# A minibinder for monothiol glutaredoxin-5

The target is mitochondrial monothiol glutaredoxin-5 from saccharomyceta.

Target sequence: MFSRTAFSALAGQALRPRRNPLLSPRFAQLQKSFLSTETRQAIDKAVASAPVVLFMKGTPETPQCGFSRASIQILGLQGVNPEKFTAFNVLEDEELRAGIKEYSEWPTIPQLYVNKEFVGGTDIMMSMHQDGSLAKLLEEQDVLVPAEGESDGSSSS

Starting binder: DDNYFFRIFYSLARLIRSRRNRREKRREFERLYRRLKEYLKENGDEDDIASLERMYERFRRAR

Modelled complex:
Amino acid sequence: MFSRTAFSALAGQALRPRRNPLLSPRFAQLQKSFLSTETRQAIDKAVASAPVVLFMKGTPETPQCGFSRASIQILGLQGVNPEKFTAFNVLEDEELRAGIKEYSEWPTIPQLYVNKEFVGGTDIMMSMHQDGSLAKLLEEQDVLVPAEGESDGSSSS
Amino acid sequence: DDNYFFRIFYSLARLIRSRRNRREKRREFERLYRRLKEYLKENGDEDDIASLERMYERFRRAR
């Protein structure tokens, strides 16, 4: 079981690359990525860690901004299975906070991923919630809690 | 505070999809937008302001 802080450990090992002062400008120009290889790989692993992944400010229990809280509430209203959901708190890691924006090419927090595909931020989630397309996506990806007949009957006794 | 954010946020989201009187819709949207922006300047950060500005852009594109 990986904790919420596992991303910081994965990313922290290589987050201070020593720049060679003699590195050629031409060679540096060929590396136009804004993300280090280690940071990109850590984000790849985070995005793949669960079928539904939210990068947010704070935690699902204690969101630290209104947009992050709205995103958690939308996912809760949709019935996302908590066993298929992981959240990463970007306030614990400045490199994650900046890196996830470059990774997705999306400038705001929170950010939702479903089965490794970026979906959007809170404004997109709200729009999709209102028109039903979020519910359709989550159902098609099989990430919702089981139907009542399966869950309520078996869990009680 | 969270209820304040949500009431305004939800109202802004609803106004973006509304097809009612454009002038009255714009006045109501901008009033709520200013209130939420002021709240976020005291209780949020640049990411929160950017998120609100994205909602405003969506409103401008919705006719």

All structures and effects on binding described here are computational predictions, not measurements.

## The binder's N-terminus and the face around target F67

The first variant, D2P/F6Y, improves predicted binding. In the binder's opening loop, P2 gives up the aspartate's salt bridge to target R69 and only grazes that residue. On helix 1, Y6 keeps the phenylalanine's packing against target A70 and Q73 but trades R69 for M126. Binder F9 also gains target D123, and binder Y10 and R14 form backbone hydrogen bonds with target Q130. Helix 1 may simply sit better, though neither replacement can be credited alone. This becomes the working design.

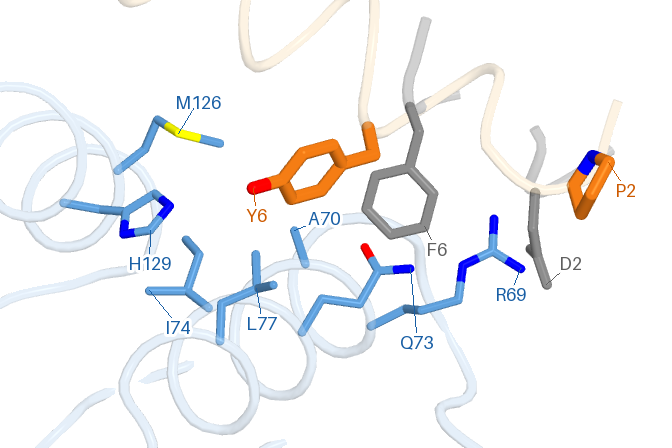
D2P/F6Y near target R69, A70, Q73 and M126, with old side chains in gray, new ones in orange and target residues in blue. The close-ups each come from a single predicted structure, whose polar contacts are dashed; a bond that most other predictions lack is treated as absent in the text.

P2D/D48V is strongly disfavored by the calculation. No reliable bound arrangement emerges. Position 2 merely returns to its starting residue, so suspicion falls on helix 3, where D48 lies against target C65 and F67. Valine removes the charge and branches close to the backbone, which may fit poorly there.

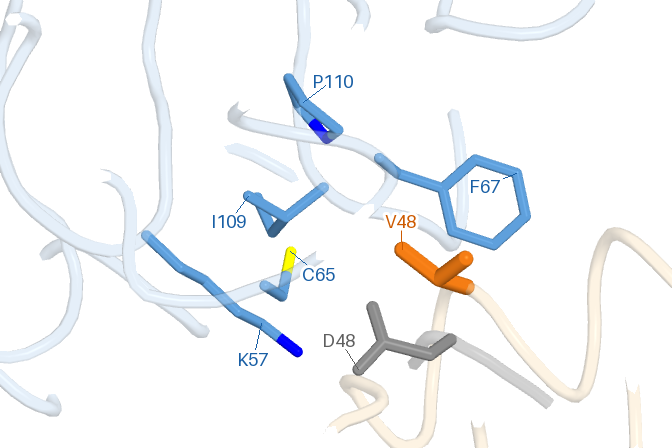
D48V overlaid on the earlier design's pose, near target K57, C65 and F67.

## Helix 1 along target M126, and the binder's acidic patch

A13V/Y39H reduces predicted binding. On helix 1, A13 touches only target M126, while valine also reaches S127 and Q130. However, binder F9 loses target A70, and binder R54 and R58 lose target W106 and S127. The extra bulk may nudge the binder out of place. Position 39, on helix 2, has no lasting target contact with either side chain.

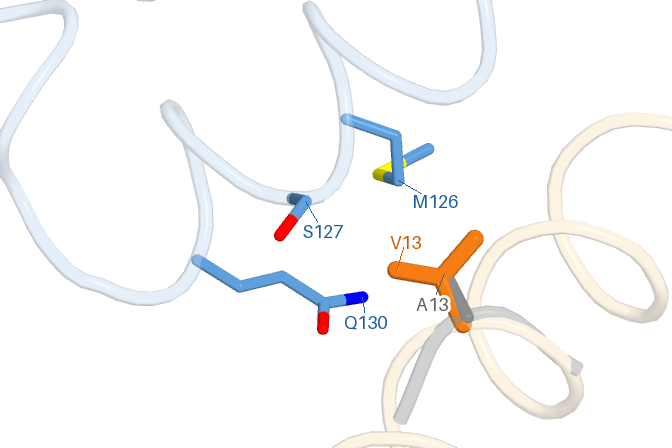
A13V beside target M126, S127 and Q130.

A13S/D45N also gives a predicted loss. S13 stays against target M126 and adds a hydrogen bond to Q130. In the loop before helix 3, D45 forms salt bridges with target K57 and R97, whereas neutral asparagine keeps only packing and a hydrogen bond with K57. Binder R58 also loses target S127. Weaker charge pairing is a plausible cause, but the serine may contribute.

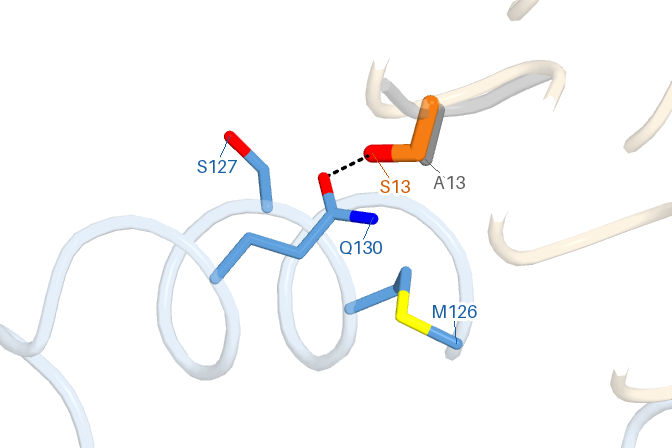
A13S beside target M126, S127 and Q130.

F9Y/A13V is expected to be a much weaker binder. F9, on helix 1, nestles among target F67, A70, T122, D123 and M126. Tyrosine hydrogen-bonds to the D123 backbone but loses A70, and V13 again spreads onto S127 and Q130. Binder R17 and M55 lose their packing on target Q130 and D123, respectively. The drop exceeds that of the earlier A13V variant, suggesting that a hydroxyl is unwelcome in this largely nonpolar site.

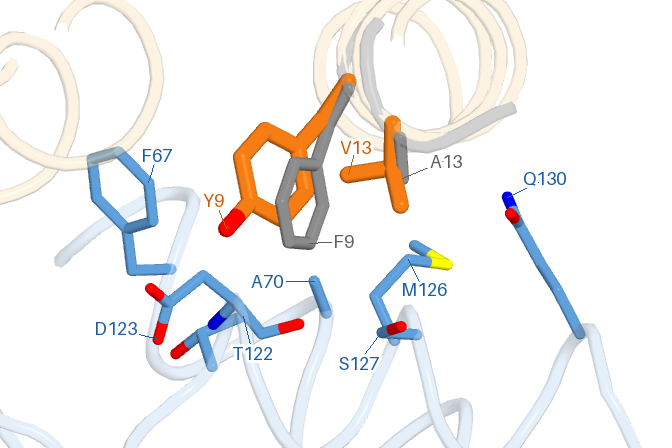
F9Y/A13V among target F67, A70, T122, D123, M126 and Q130.

## The surface from target F67 to Q130

D48W/L52I brings a large predicted loss. The binder is not placed with any certainty. Both positions lie on helix 3, D48 against target C65 and F67, and L52 at the fringe of F67. Tryptophan may be too large for the aspartate's space and, like valine earlier, removes its charge. The isoleucine's share is unknown.

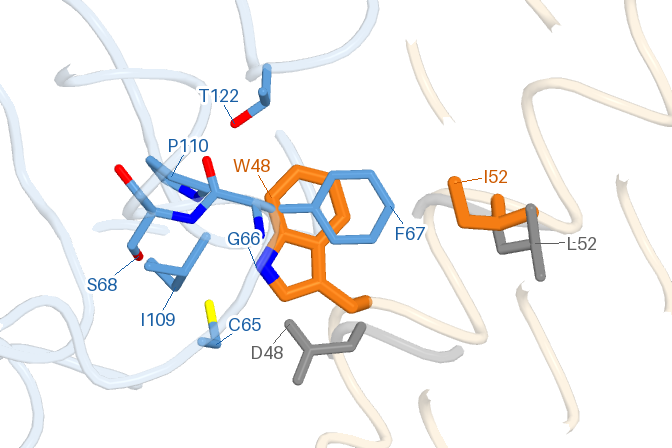
D48W/L52I overlaid on the earlier design's pose, near target C65, G66 and F67.

F9V/Y10F is predicted to be highly deleterious. The modelled complex is too uncertain for its contacts to be read. Valine probably cannot span the space between target F67 and M126 that F9 fills. At position 10, which lies on target M126 and Q130, phenylalanine keeps the ring and drops only the hydroxyl, so it seems the milder change.

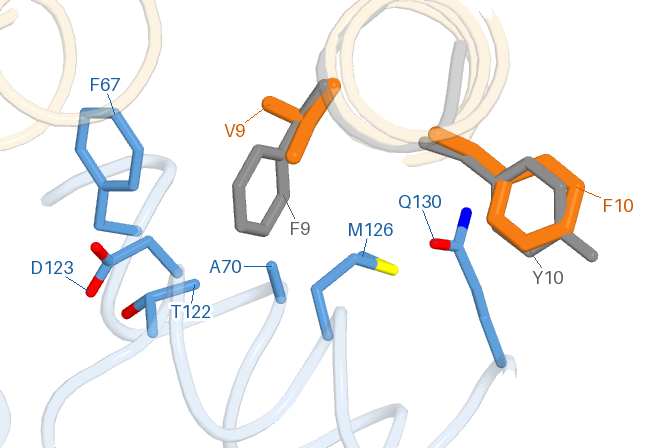
F9V/Y10F near target F67, T122, M126 and Q130.

With F5M/F9L, predicted binding is sharply reduced. Again there is no dependable docking. In the working design, F5 on helix 1 covers target G66 and F67, and F9 meets F67 too. Glycine leaves an open surface that a flat ring can lie on. Both replacements remain hydrophobic, so ring shape and size appear to matter for at least one position.

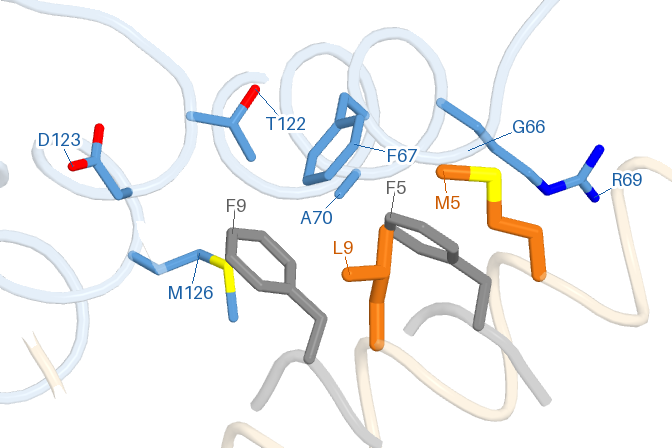
F5M/F9L near target G66, F67, A70 and M126.

The calculation heavily disfavors F9L/Y10R. Leucine retains only target F67, letting go of A70, T122, D123 and M126, and arginine finds no stable partner where Y10 lay on M126 and Q130. Binder A13 also leaves target M126, and binder R58 loses its salt bridge to target D123. Helix 1 appears to peel away from the target helix bearing M126.

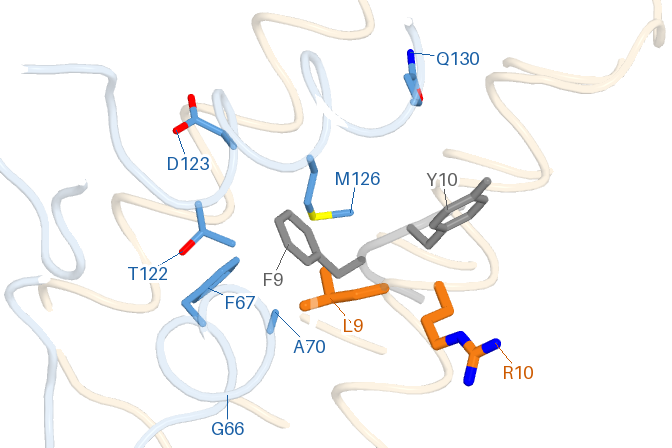
F9L/Y10R near target F67, T122, D123, M126 and Q130.

## Helix 3 and the region around target W106 and D123

R14E/R54E is expected to be a weaker binder. On helix 1, R14 packs on target Q130 and shares a backbone hydrogen bond with it, while E14 only brushes it. On helix 3, R54 rests on target W106, an aromatic partner that suits arginine. E54 leaves that ring and just skims P107 and T108. Binder S51 gains target T108, apparently without making up the difference.

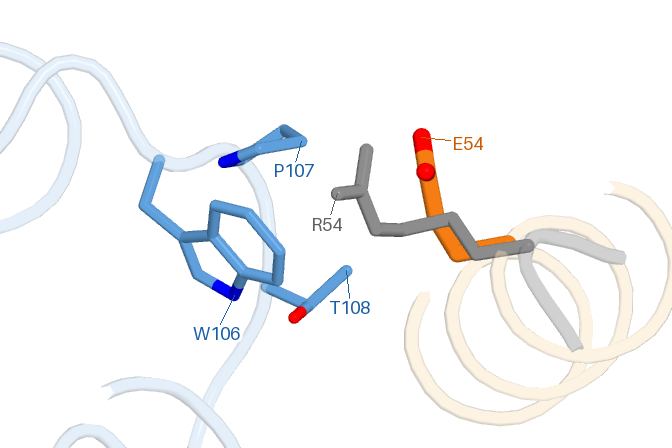
R54E near target W106, P107 and T108.

M55H/R58K produces a steep predicted loss. No trustworthy binding mode is found. These helix 3 residues normally converge on target D123, M55 by packing and R58 through a salt bridge, with R58 also hydrogen-bonding to S127. Lysine keeps the charge but lacks arginine's broad hydrogen-bonding head, and histidine is stiffer and more polar than methionine. Either could be responsible.

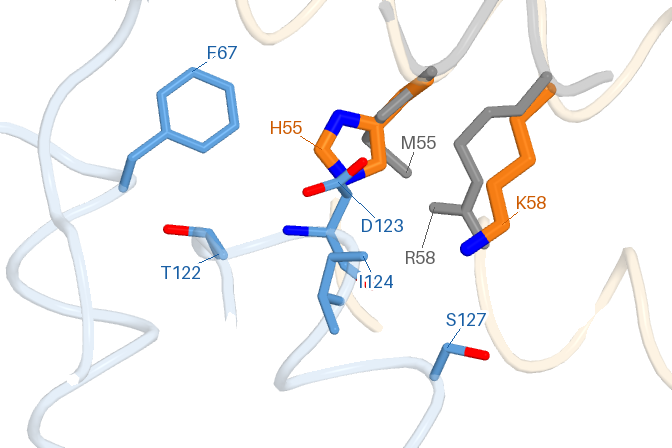
M55H/R58K near target T122, D123, I124 and S127.

## The aromatic residues of helix 1 and their partners on helix 3

For F9W/D48N, predicted binding falls drastically. The binder's position on the target is unresolved. Tryptophan may overfill the F9 site between target F67 and M126. Asparagine preserves the shape of D48 beside target C65 and F67 but not its charge, which in the starting design pairs with target K57.

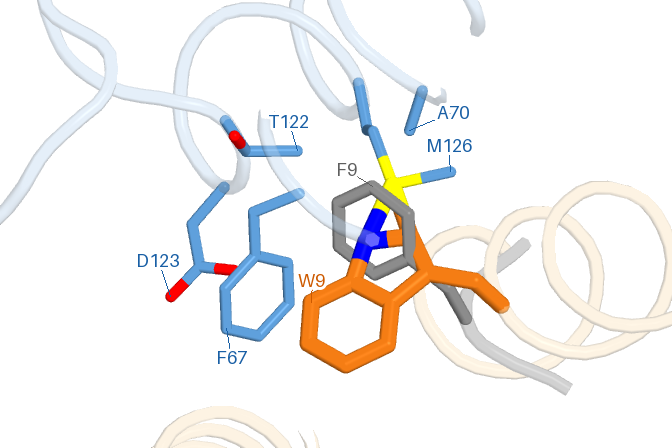
F9W among target F67, A70, T122, D123 and M126.

Y6R/D47E is predicted to be severely deleterious. It yields no convincing complex. Arginine puts a flexible, charged chain where Y6 packs on target A70, Q73 and M126. D47, early in helix 3, forms salt bridges with target K57, R97 and K101. Glutamate keeps the charge, but its extra length may misplace the carboxylate within that basic cluster.

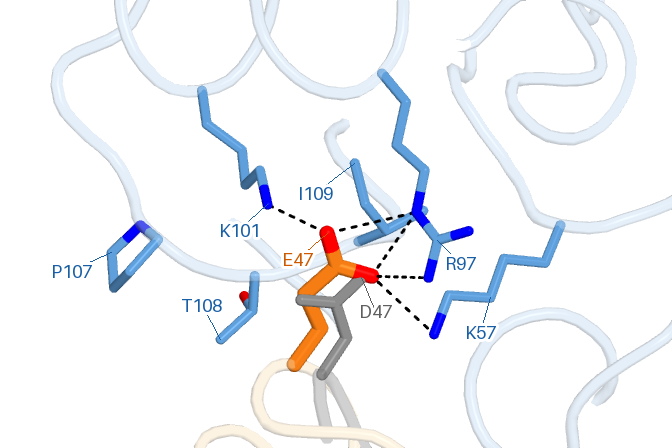
D47E near target K57, R97 and K101.

F9Y/R54N is strongly disfavored by the calculation. Y9 holds target F67, T122 and M126 but loses A70 and D123. The short N54 has no persistent contact in place of arginine's packing on target W106. Binder M55 and R58 also lose target D123 packing and the S127 hydrogen bond, respectively. Both F9Y variants lose A70 and the M55 contact, consistent with the hydroxyl disturbing the fit.

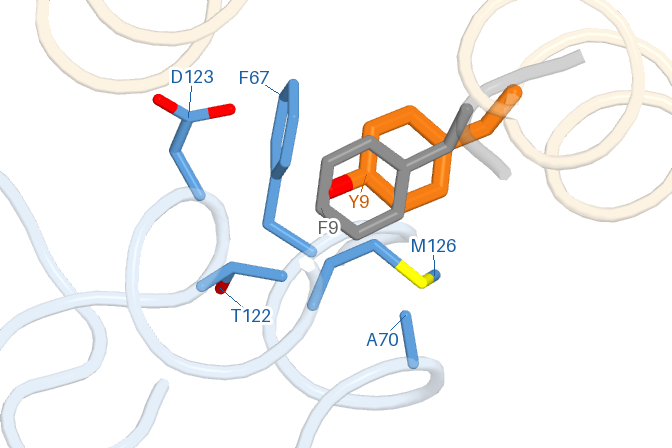
F9Y among target F67, A70, T122, D123 and M126.

## The basic cluster at target K57, R97 and K101

Y6H/D47Y is expected to bind far more weakly. Its bound geometry cannot be established. Histidine offers target A70, Q73 and M126 a smaller, more polar ring than Y6 does. Tyrosine at 47 is bulky and uncharged, so it cannot reproduce the salt bridges to the target's basic cluster.

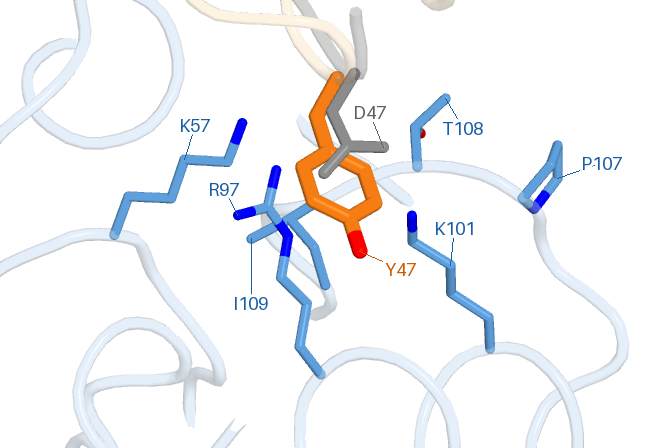
D47Y overlaid on the earlier design's pose, near target K57, R97 and K101.

R17Y/D47S likewise gives a large predicted loss. No credible pose results. R17, on helix 1, lies against target Q130 and D131, a polar edge that may suit arginine better than tyrosine. Serine at 47 is small but lacks the charge that pairs with target K57, R97 and K101. Long, bulky and small substitutes for D47 have all fared badly, though each came with another replacement.

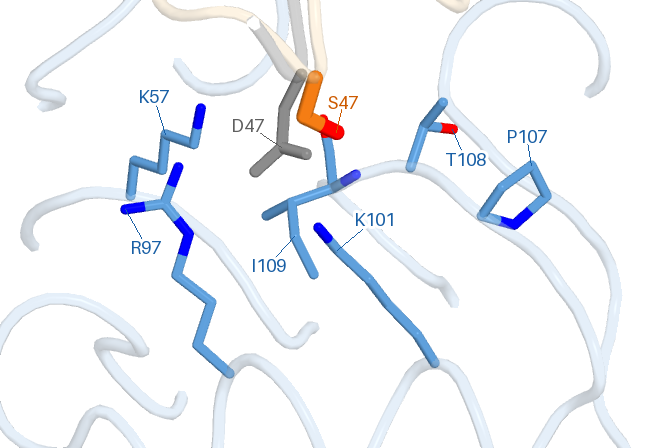
D47S overlaid on the earlier design's pose, near target K57, R97 and K101.

## Target T108 and the Q130 edge

Y10Q/S51I is predicted to be beneficial. Q10 keeps the packing on target M126 and the backbone hydrogen bond to Q130, so a ring seems unnecessary there. On helix 3, S51 touches only target F67, whereas isoleucine also reaches T108 and D123. Binder D47 now packs on target T108 and binder R54 hydrogen-bonds to it, although binder R58 loses target S127. The larger nonpolar side chain probably fills a gap left by serine, but its effect is not isolated. Both replacements enter the working design.

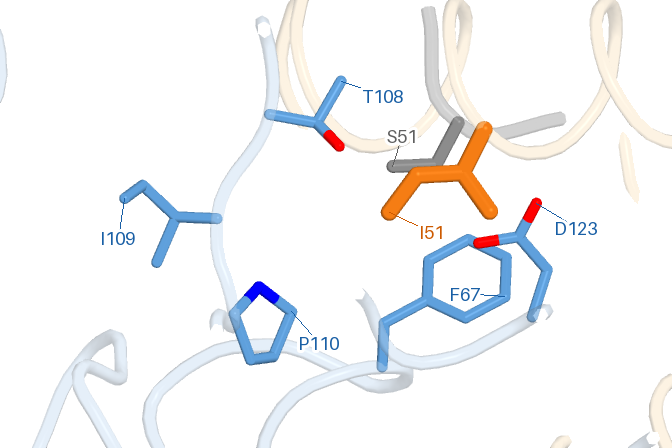
S51I near target F67, T108 and D123.

R14E/A50L leaves predicted binding essentially unchanged. E14 preserves the backbone hydrogen bond to target Q130. On helix 3, leucine packs on target T108, which A50 scarcely reaches. Meanwhile, binder E46 and R58 lose their salt bridges to target R97 and D123, perhaps offsetting the added packing. The working design is retained.

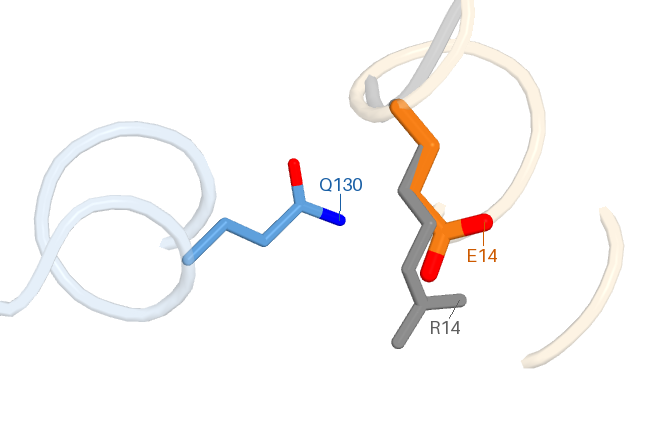
R14E beside target Q130.

R14E/Y56R is predicted to be neutral. E14 only grazes target Q130, and position 56 on helix 3 makes no sustained target contact as either residue. Binder N3 gains a hydrogen bond to target Q73 and binder Y6 reaches target I74, with no net benefit, so neither replacement is kept. The tolerance of R14E in both neutral variants suggests that R54E drove the earlier R14E/R54E loss.

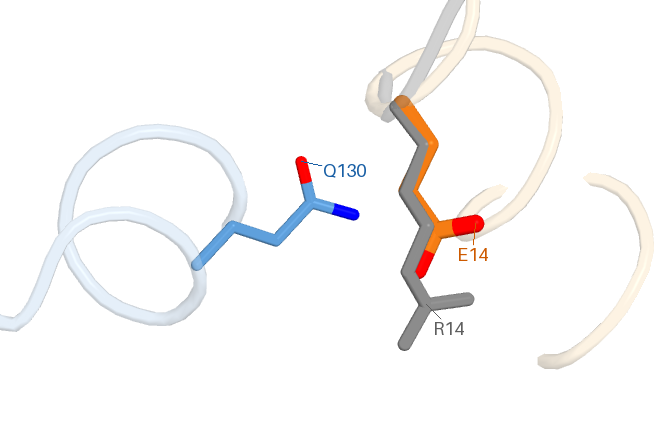
R14E next to target Q130.

## The complete interface

The best design carries D2P/F6Y/Y10Q/S51I. It has a confidently modelled interface and is expected to be a much stronger binder than the starting design.

Final binder: DPNYFYRIFQSLARLIRSRRNRREKRREFERLYRRLKEYLKENGDEDDIAILERMYERFRRAR

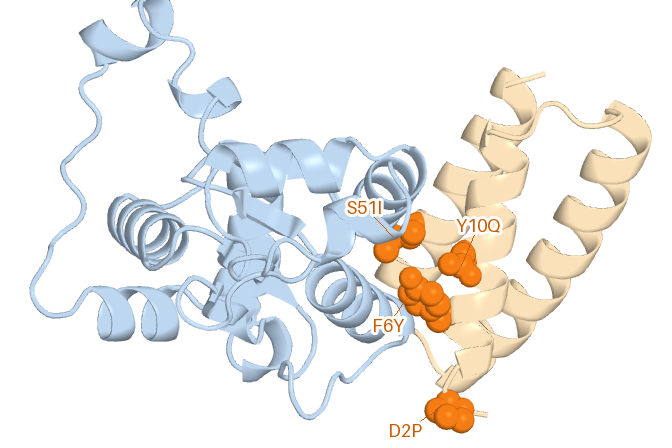
The final complex, with the target in pale blue, the binder in pale orange and side chains that differ from the start as orange spheres.

Because replacements came in pairs, the preferences at single positions are inferences. The predictions favor a hydrophobic center around target F67 and M126. Binder F9 spans these residues, and every variant with a smaller, larger or hydroxylated side chain there is strongly disfavored. It is best supported by aromatic F5 and Y6, a small A13, L40 against target F67, and a nonpolar I51 reaching toward target T108. Glutamine serves at position 10.

Around that center, the predictions favor complementary charge. Binder D45, E46 and especially D47 face the target's basic K57, R97 and K101, while D48 fits beside target C65 and F67. On the other flank, binder R54 engages target W106, T108 and D123, with M55 and R58 also meeting D123, and binder R17 covers target Q130 and D131. Positions 14, 50 and 56 appear more forgiving, and the salt bridge to target R69 is dispensable.

The changes to avoid, on these predictions, are replacing F9, neutralizing or resizing the aspartates at 45, 47 and 48, and giving up the arginines at 54 and 58.